# Tuning a minibinder against a head decoration protein

The binder covers a surface of the Zooshikellaceae head decoration protein that is part strand and part loop. The strands offer threonine and tyrosine side chains, while the loops contribute several isoleucines and another tyrosine. The binder, a helical minibinder of 63 residues, lays its first helix across both parts.

Target sequence: MIADSQHHSIAAQPIIITGNQPITTVTVTIAKGQKLKPYSVLGRDNKGQYRLSDKNANDGSEVPDCVLPYAMDTTSKETTAGVYTSICLNPAILQLGPGHTTDTVFQPLRERGILLQAPSIF

Starting binder sequence: DPELVVKYHIFKARSQNLVFLFRYYVETGKLSPRRARYLRRQYERVQRDLEEVVAELAEAAAQ

All structures and outcomes here are computed, and none is measured in the laboratory. Each mutant is built on the running best and compared with it, and mutations always refer to the binder.

## 1. V6A and K30R

Note on V6A with K30R: the pair improves predicted affinity for the target.

Val6, in the binder's first helix, rests against target Thr25, Pro69, Gly82 and Tyr84. The smaller Ala6 keeps only Thr25 and Gly82, but binder Glu3 gains contact with target Val26 and hydrogen bonds to Thr25 and the Thr27 backbone. Loop position 30 makes no lasting contact as lysine or arginine. Alanine may let the helix settle closer, although the two mutations are not tested apart. Both carry forward.

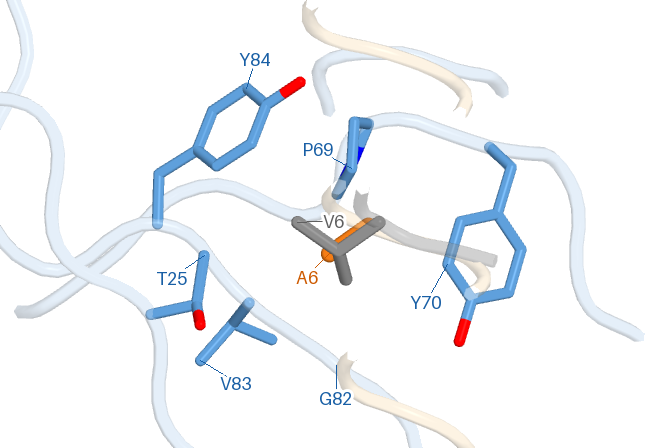
V6A beside target Thr25, Pro69, Gly82 and Tyr84, with the old side chain gray, the new one orange and target residues blue. In every panel, a dashed line is a polar contact in that particular model; a bond that most other predictions lack is treated as absent in the text.

## 2. A6T

If we introduce A6T, the model shows looser binding.

Thr6 meets target Thr25 and Gly82 just as alanine does. However, binder Glu3 loses its hydrogen bond to Thr25 and its contact with Thr27, and the backbone of binder Ile10 loses its bond to target Tyr84. Threonine branches close to the backbone, like valine, and may prop the helix away from the strands. Ala6 stays.

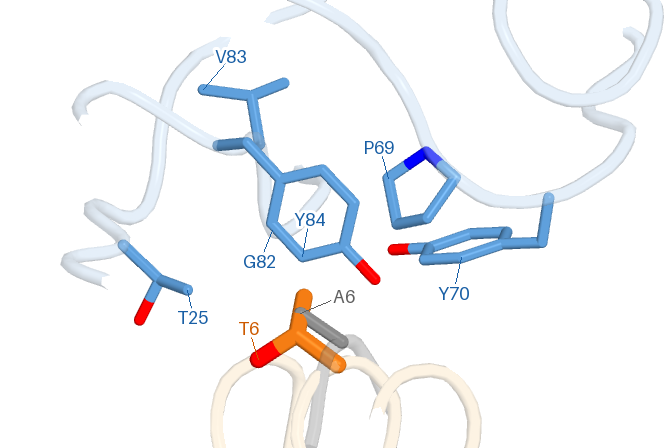
A6T among target Thr25, Gly82 and Tyr84.

## 3. F20Y

Predicted affinity for F20Y: no real departure from the running best.

Phe20, farther along the first helix, lies against target Ala12, Ile15 and Ile121. Tyrosine keeps Ile15 and trades the others for Gln13, and its hydroxyl forms no hydrogen bond with the target. The site seems to accept either ring, and Phe20 remains.

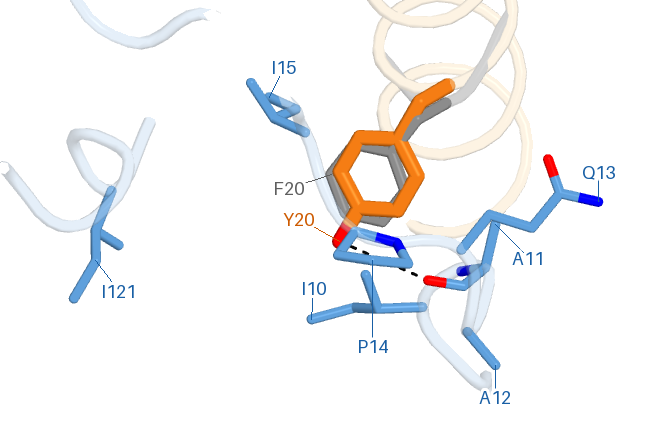
F20Y near target Ala12, Gln13, Ile15 and Ile121.

## 4. P2D and H9F

Note on P2D with H9F: the pair leaves predicted affinity about as it is.

At the start of the helix, Asp2 keeps proline's contacts with target Thr27, Thr80 and Ala81 and adds a hydrogen bond to Thr80. Phe9 sits against target Pro69 and Tyr70, as histidine does. Binder Gln16 gains contact with target Ile16, but binder Glu3 loses its hold on Thr27, hydrogen bonds included. Gains and losses may cancel, and this mutant is set aside.

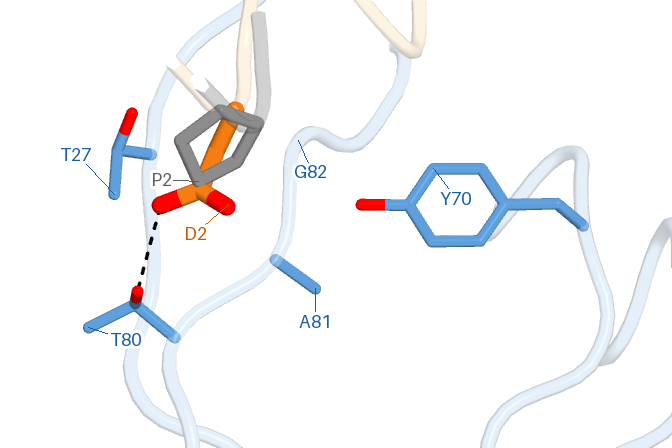
P2D beside target Thr27, Thr80 and Ala81.

## 5. A6L

If we introduce A6L, we see much looser binding in the prediction.

Ala6 fits against target Thr25 and Gly82, whereas with leucine the model cannot place the binder reliably, so there are no new contacts to read. Together with the threonine result, this suggests there is little room where the helix crosses the glycine. Ala6 stays.

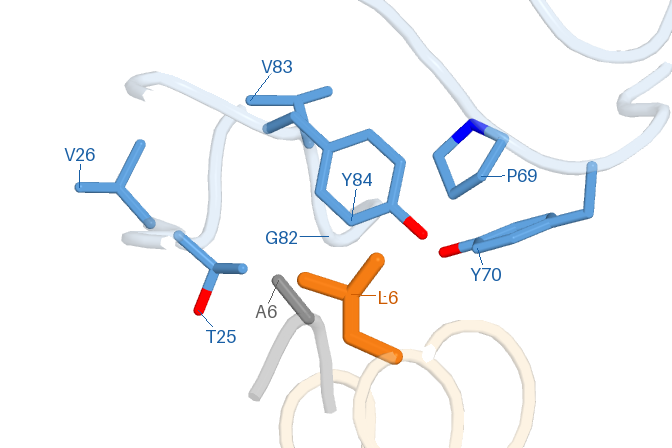
A6L with target Thr25, Pro69, Gly82 and Tyr84.

## 6. L21I

Predicted affinity for L21I: level with the running best.

Binder Leu21 touches both Ile15 and Ile121 of the target. Isoleucine, equally hydrophobic but differently branched, keeps only Ile121, while binder Tyr24 picks up target Phe122. One nonpolar contact apparently substitutes for another, and Leu21 is retained.

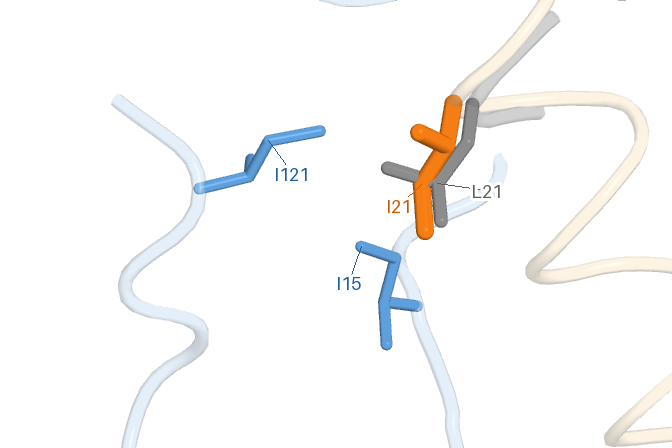
L21I with target Ile15 and Ile121.

## 7. I10A and R14V

Note on I10A with R14V: the pair sharply weakens predicted affinity.

Binder Ile10 nestles against target Ile23 and Tyr84, with a backbone hydrogen bond to Tyr84, while Arg14 only grazes target Ile17 and Ile23. The mutant adopts a different pose, in which Ala10 brushes Tyr70 and Gly82 and Val14 lands on Tyr84. Losing a hydrophobic anchor at position 10 is a plausible cause, but the valine may contribute. Neither mutation is kept.

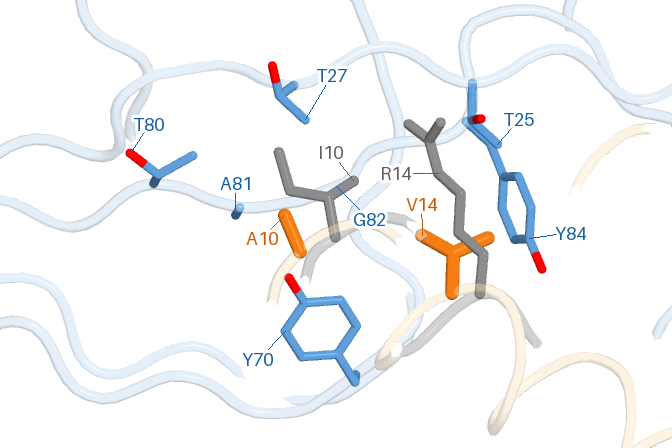
I10A and R14V near target Tyr70, Gly82 and Tyr84, with the old binder laid onto the new pose.

## 8. P2G and R35H

If we introduce P2G and R35H, predicted binding holds steady.

Gly2 gives up proline's packing against target Thr27, Thr80 and Ala81 for faint contact with Tyr70, Ala81 and Gly82, and binder Ala6 loses target Thr25. In the second helix, Arg35 only skims target Phe122, and His35 finds no stable partner. Neither the proline ring nor the arginine appears essential. The running best stands.

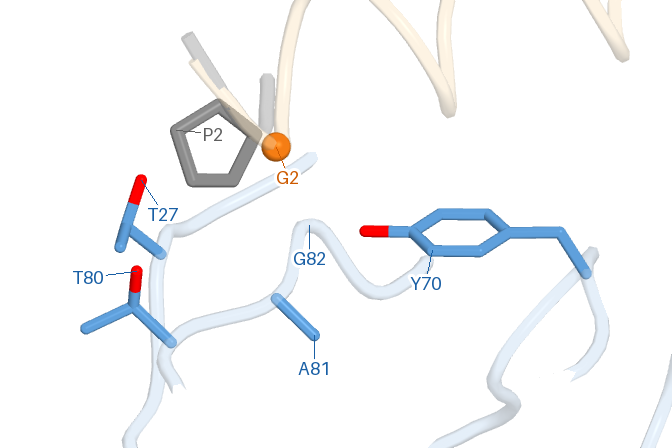
P2G near target Thr27, Tyr70, Thr80, Ala81 and Gly82.

## 9. N17D

Predicted affinity for N17D: an improvement over the running best.

Binder Asn17, midway along the first helix, touches target Ile15 and hydrogen-bonds to the backbone of target Ile16 and Ile17. Aspartate preserves all of this and adds packing against Ile16. Its charged carboxylate is a strong acceptor for backbone NH groups, which may explain why it suits this loop better than an amide of nearly the same shape. Asp17 carries forward.

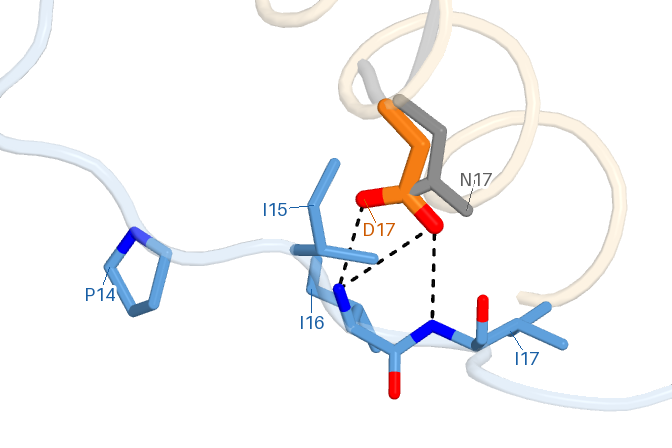
N17D beside target Ile15, Ile16 and Ile17.

## 10. F20Y and Y25A

Note on F20Y with Y25A: the pair weakens predicted affinity.

Binder Tyr25 lies against target Phe122 and hydrogen-bonds to its backbone, and alanine does neither. Tyr20 keeps target Ile15 but drops Phe20's contacts with Gln13 and Ile121. Binder Tyr24 also loses Ile121, and Glu3 loses its bonds to target Thr25 and Thr27, though binder Arg45 gains one to target Asn20. Since F20Y alone is neutral in mutant 3, losing Tyr25 is the likelier cause. Both mutations are dropped.

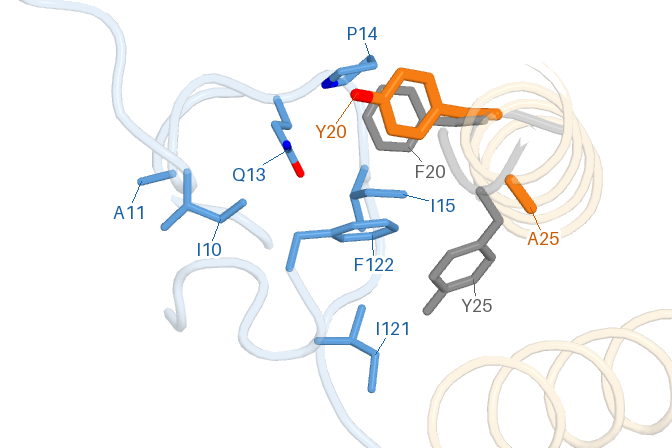
F20Y and Y25A with target Gln13, Ile15, Ile121 and Phe122.

## 11. P2D and I10Y

If we introduce P2D and I10Y, the model shows tighter binding.

Tyr10 keeps isoleucine's contacts with target Ile23 and Tyr84, including the backbone hydrogen bond, and extends to target Ile17 and Ile87. Asp2 again adds a bond to target Thr80. Binder Glu3 shifts from target Thr27 toward Thr25, and binder Ala6 exchanges its Thr25 contact for a backbone bond to Tyr84.

The tyrosine ring seems to fill a hydrophobic pocket more completely. P2D brings no net gain in mutant 4, which points toward Tyr10, but I10Y is not tested alone. Both mutations carry forward.

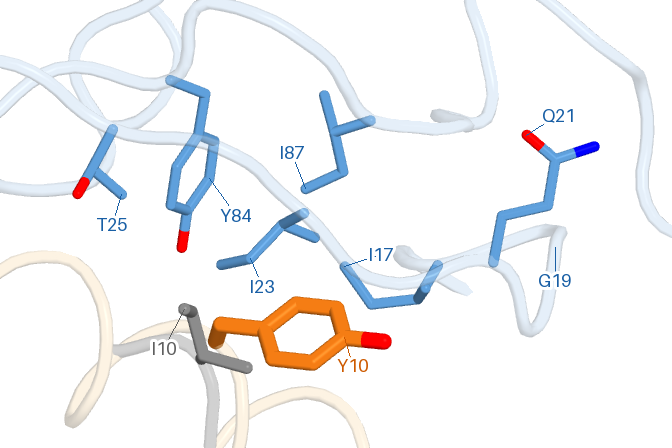
I10Y among target Ile17, Ile23, Tyr84 and Ile87.

## 12. Y10W

Predicted affinity for Y10W: a steep decline from the running best.

Trp10 reaches the same target residues as tyrosine, Ile17, Ile23, Tyr84 and Ile87, and keeps the backbone bond. Binder Ala6 regains target Thr25, while Glu3 loses its bond to that threonine and Arg14 loses target Ile17. These modest changes do not account for so large a drop, though the wider ring may strain the fit. Tyr10 stays.

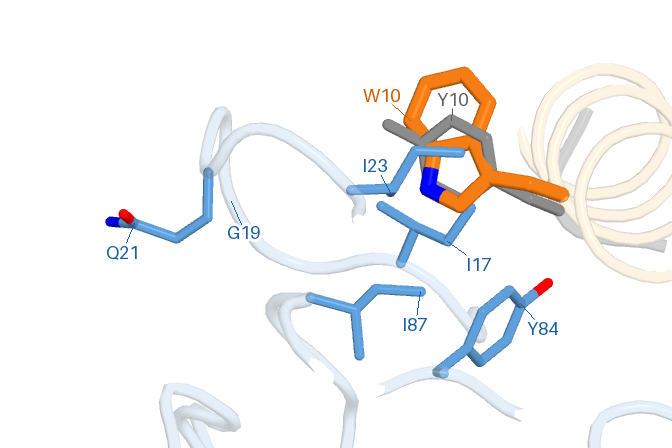
Y10W among target Ile17, Ile23, Tyr84 and Ile87.

## 13. R35K

Note on R35K: it leaves predicted affinity essentially unchanged.

In the second helix, lysine turns arginine's glancing contact with target Phe122 into a hydrogen bond to its backbone. A bond made by a flexible side chain at the edge of an interface competes with water and is often worth little, which may be the case here. Arg35 remains.

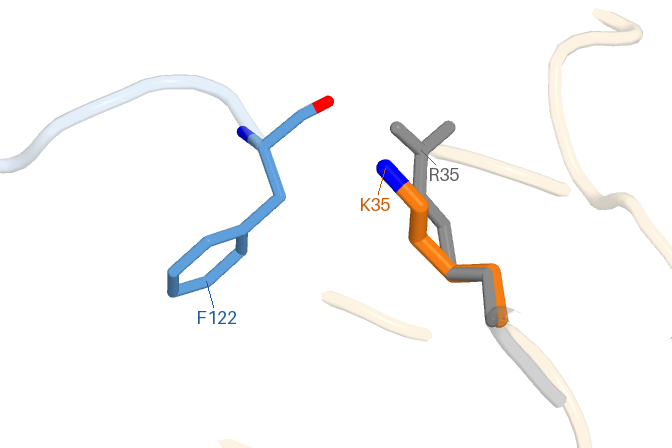
R35K next to target Phe122.

## 14. D2T and D17W

If we introduce D2T and D17W, predicted binding becomes far looser.

Thr2 keeps contact with target Thr80 and Ala81 but hydrogen-bonds to Thr27 instead of Thr80. Trp17 lies against target Ile15 and Ile121, giving up aspartate's bonds to the backbone of target Ile16 and Ile17. Binder Leu21 loses Ile15, while Ala6 gains target Pro69. Position 2 tolerates other changes, so the lost backbone bonds are the stronger suspect. Neither mutation is kept.

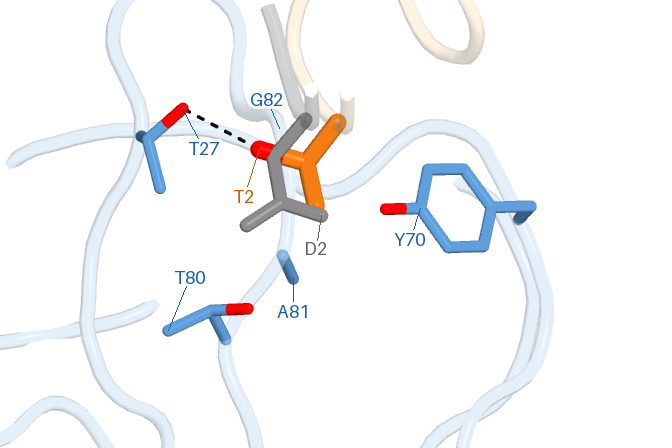
D2T beside target Thr27, Thr80 and Ala81.

## 15. K7H and D17W

Predicted affinity for K7H with D17W: a decline from the running best.

His7 keeps lysine's contact with target Thr25 and adds Ile23. Trp17 now touches target Ile15 and Asn20, again without the backbone bonds, and binder Leu21 again loses Ile15. Both mutants containing D17W fare worse, suggesting that hydrophobic bulk cannot replace a small hydrogen-bond acceptor here, even among isoleucines. Lys7 and Asp17 stay.

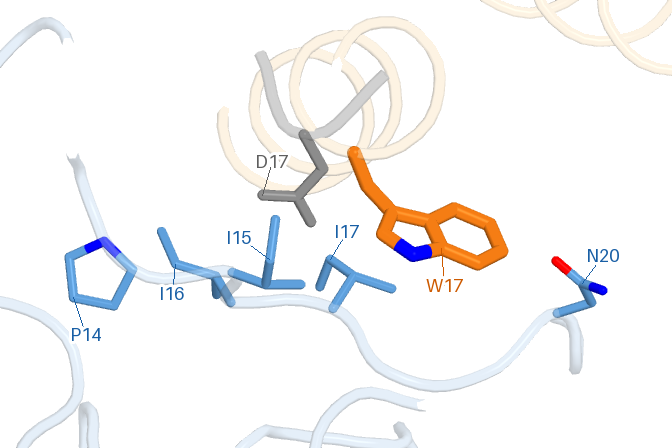
D17W near target Ile15, Ile16, Ile17 and Asn20.

## 16. Y10L

Note on Y10L: it greatly weakens predicted affinity.

The binder changes pose. Leu10 leaves tyrosine's pocket of target Ile17, Ile23, Tyr84 and Ile87, loses the backbone bond, and meets Thr25, Pro69, Gly82 and Val83 instead. Isoleucine holds the original pose in earlier designs despite being the same size as leucine, so shape probably matters as well as hydrophobicity. Tyr10 stays.

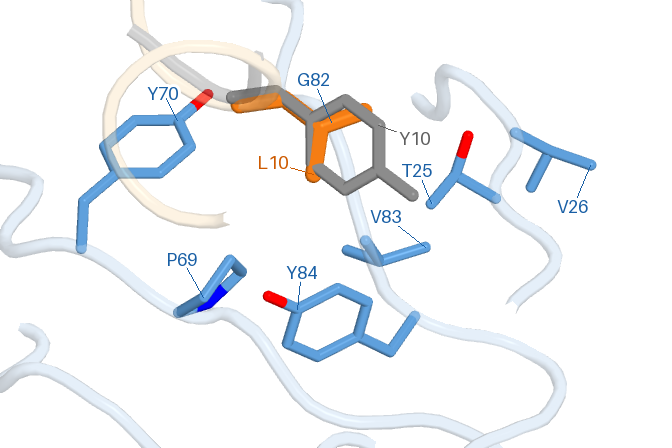
Y10L near target Thr25, Pro69, Gly82 and Val83, with the old binder laid onto the new pose.

## 17. R14W

If we introduce R14W, the model shows steady binding.

Binder Arg14 leans on target Ile17 and hydrogen-bonds to target Asn20. Tryptophan touches both without forming the bond. Its broad ring may repay the lost polar interaction, and this spot evidently has room for it. Arg14 is retained.

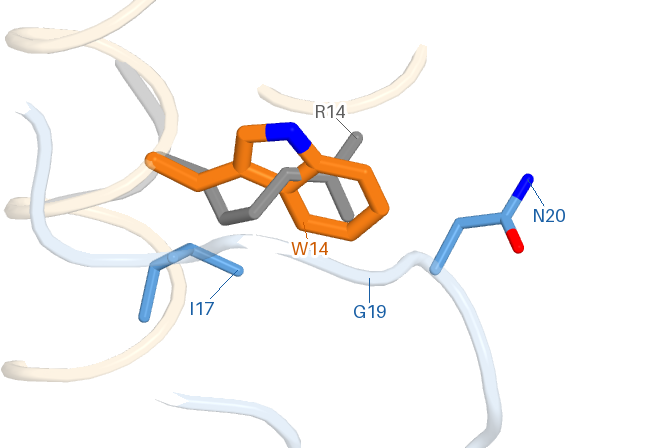
R14W beside target Ile17 and Asn20.

## 18. F20A and R23A

Predicted affinity for F20A with R23A: little departure from the running best.

Binder Phe20 here rests on target Ala11 and Ile15, whereas alanine makes only light contact with Ala12, Gln13 and Ile15. Binder position 23 has no persistent contact before or after. The ring at position 20 appears to contribute little, consistent with its partners shifting from model to model. The running best stands.

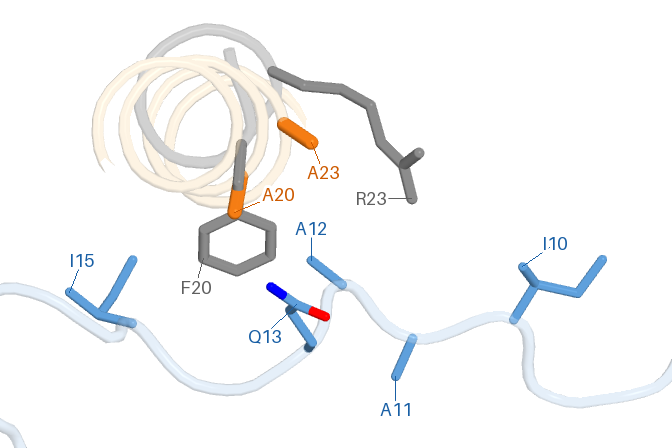
F20A and R23A with target Ala11, Ala12, Gln13 and Ile15.

## The resulting design

The best design overall is mutant 11, which carries P2D, V6A, I10Y, N17D and K30R. It is predicted to bind far better than the starting design, and its interface is modelled with confidence.

Final binder sequence: DDELVAKYHYFKARSQDLVFLFRYYVETGRLSPRRARYLRRQYERVQRDLEEVVAELAEAAAQ

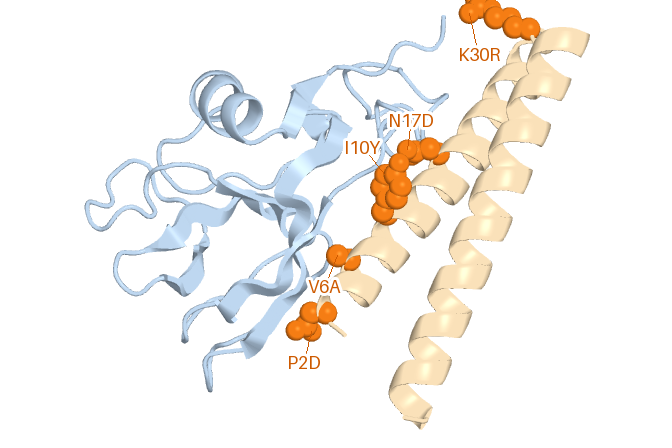
The whole final complex, with the target pale blue, the binder pale orange and side chains that differ from the start as orange spheres.

## What this target wants

The predictions favor a helix anchored at binder positions 6, 10 and 17. Position 6 does best with a small alanine over target Gly82. Position 10 does best with tyrosine, fitted among target Ile17, Ile23, Tyr84 and Ile87. Position 17 favors aspartate, a compact acceptor for the backbone of target Ile16 and Ile17.

Around these anchors, binder Asp2 and Glu3 bond to target Thr80 and Thr25, while binder Val5 and His9 cover target Tyr70. Binder Leu21, Tyr24 and Tyr25 engage target Ile121, and Tyr25 seems worth preserving. Binder positions 2, 14, 20 and 35 accept varied side chains with little predicted effect.

The models argue against threonine and especially leucine at position 6, and against leucine or tryptophan at position 10. Alanine at position 10 and tryptophan at position 17 also look unfavorable, though both appear only in paired mutations. At the anchors, the predictions favor a close match of shape and hydrogen bonding over added bulk.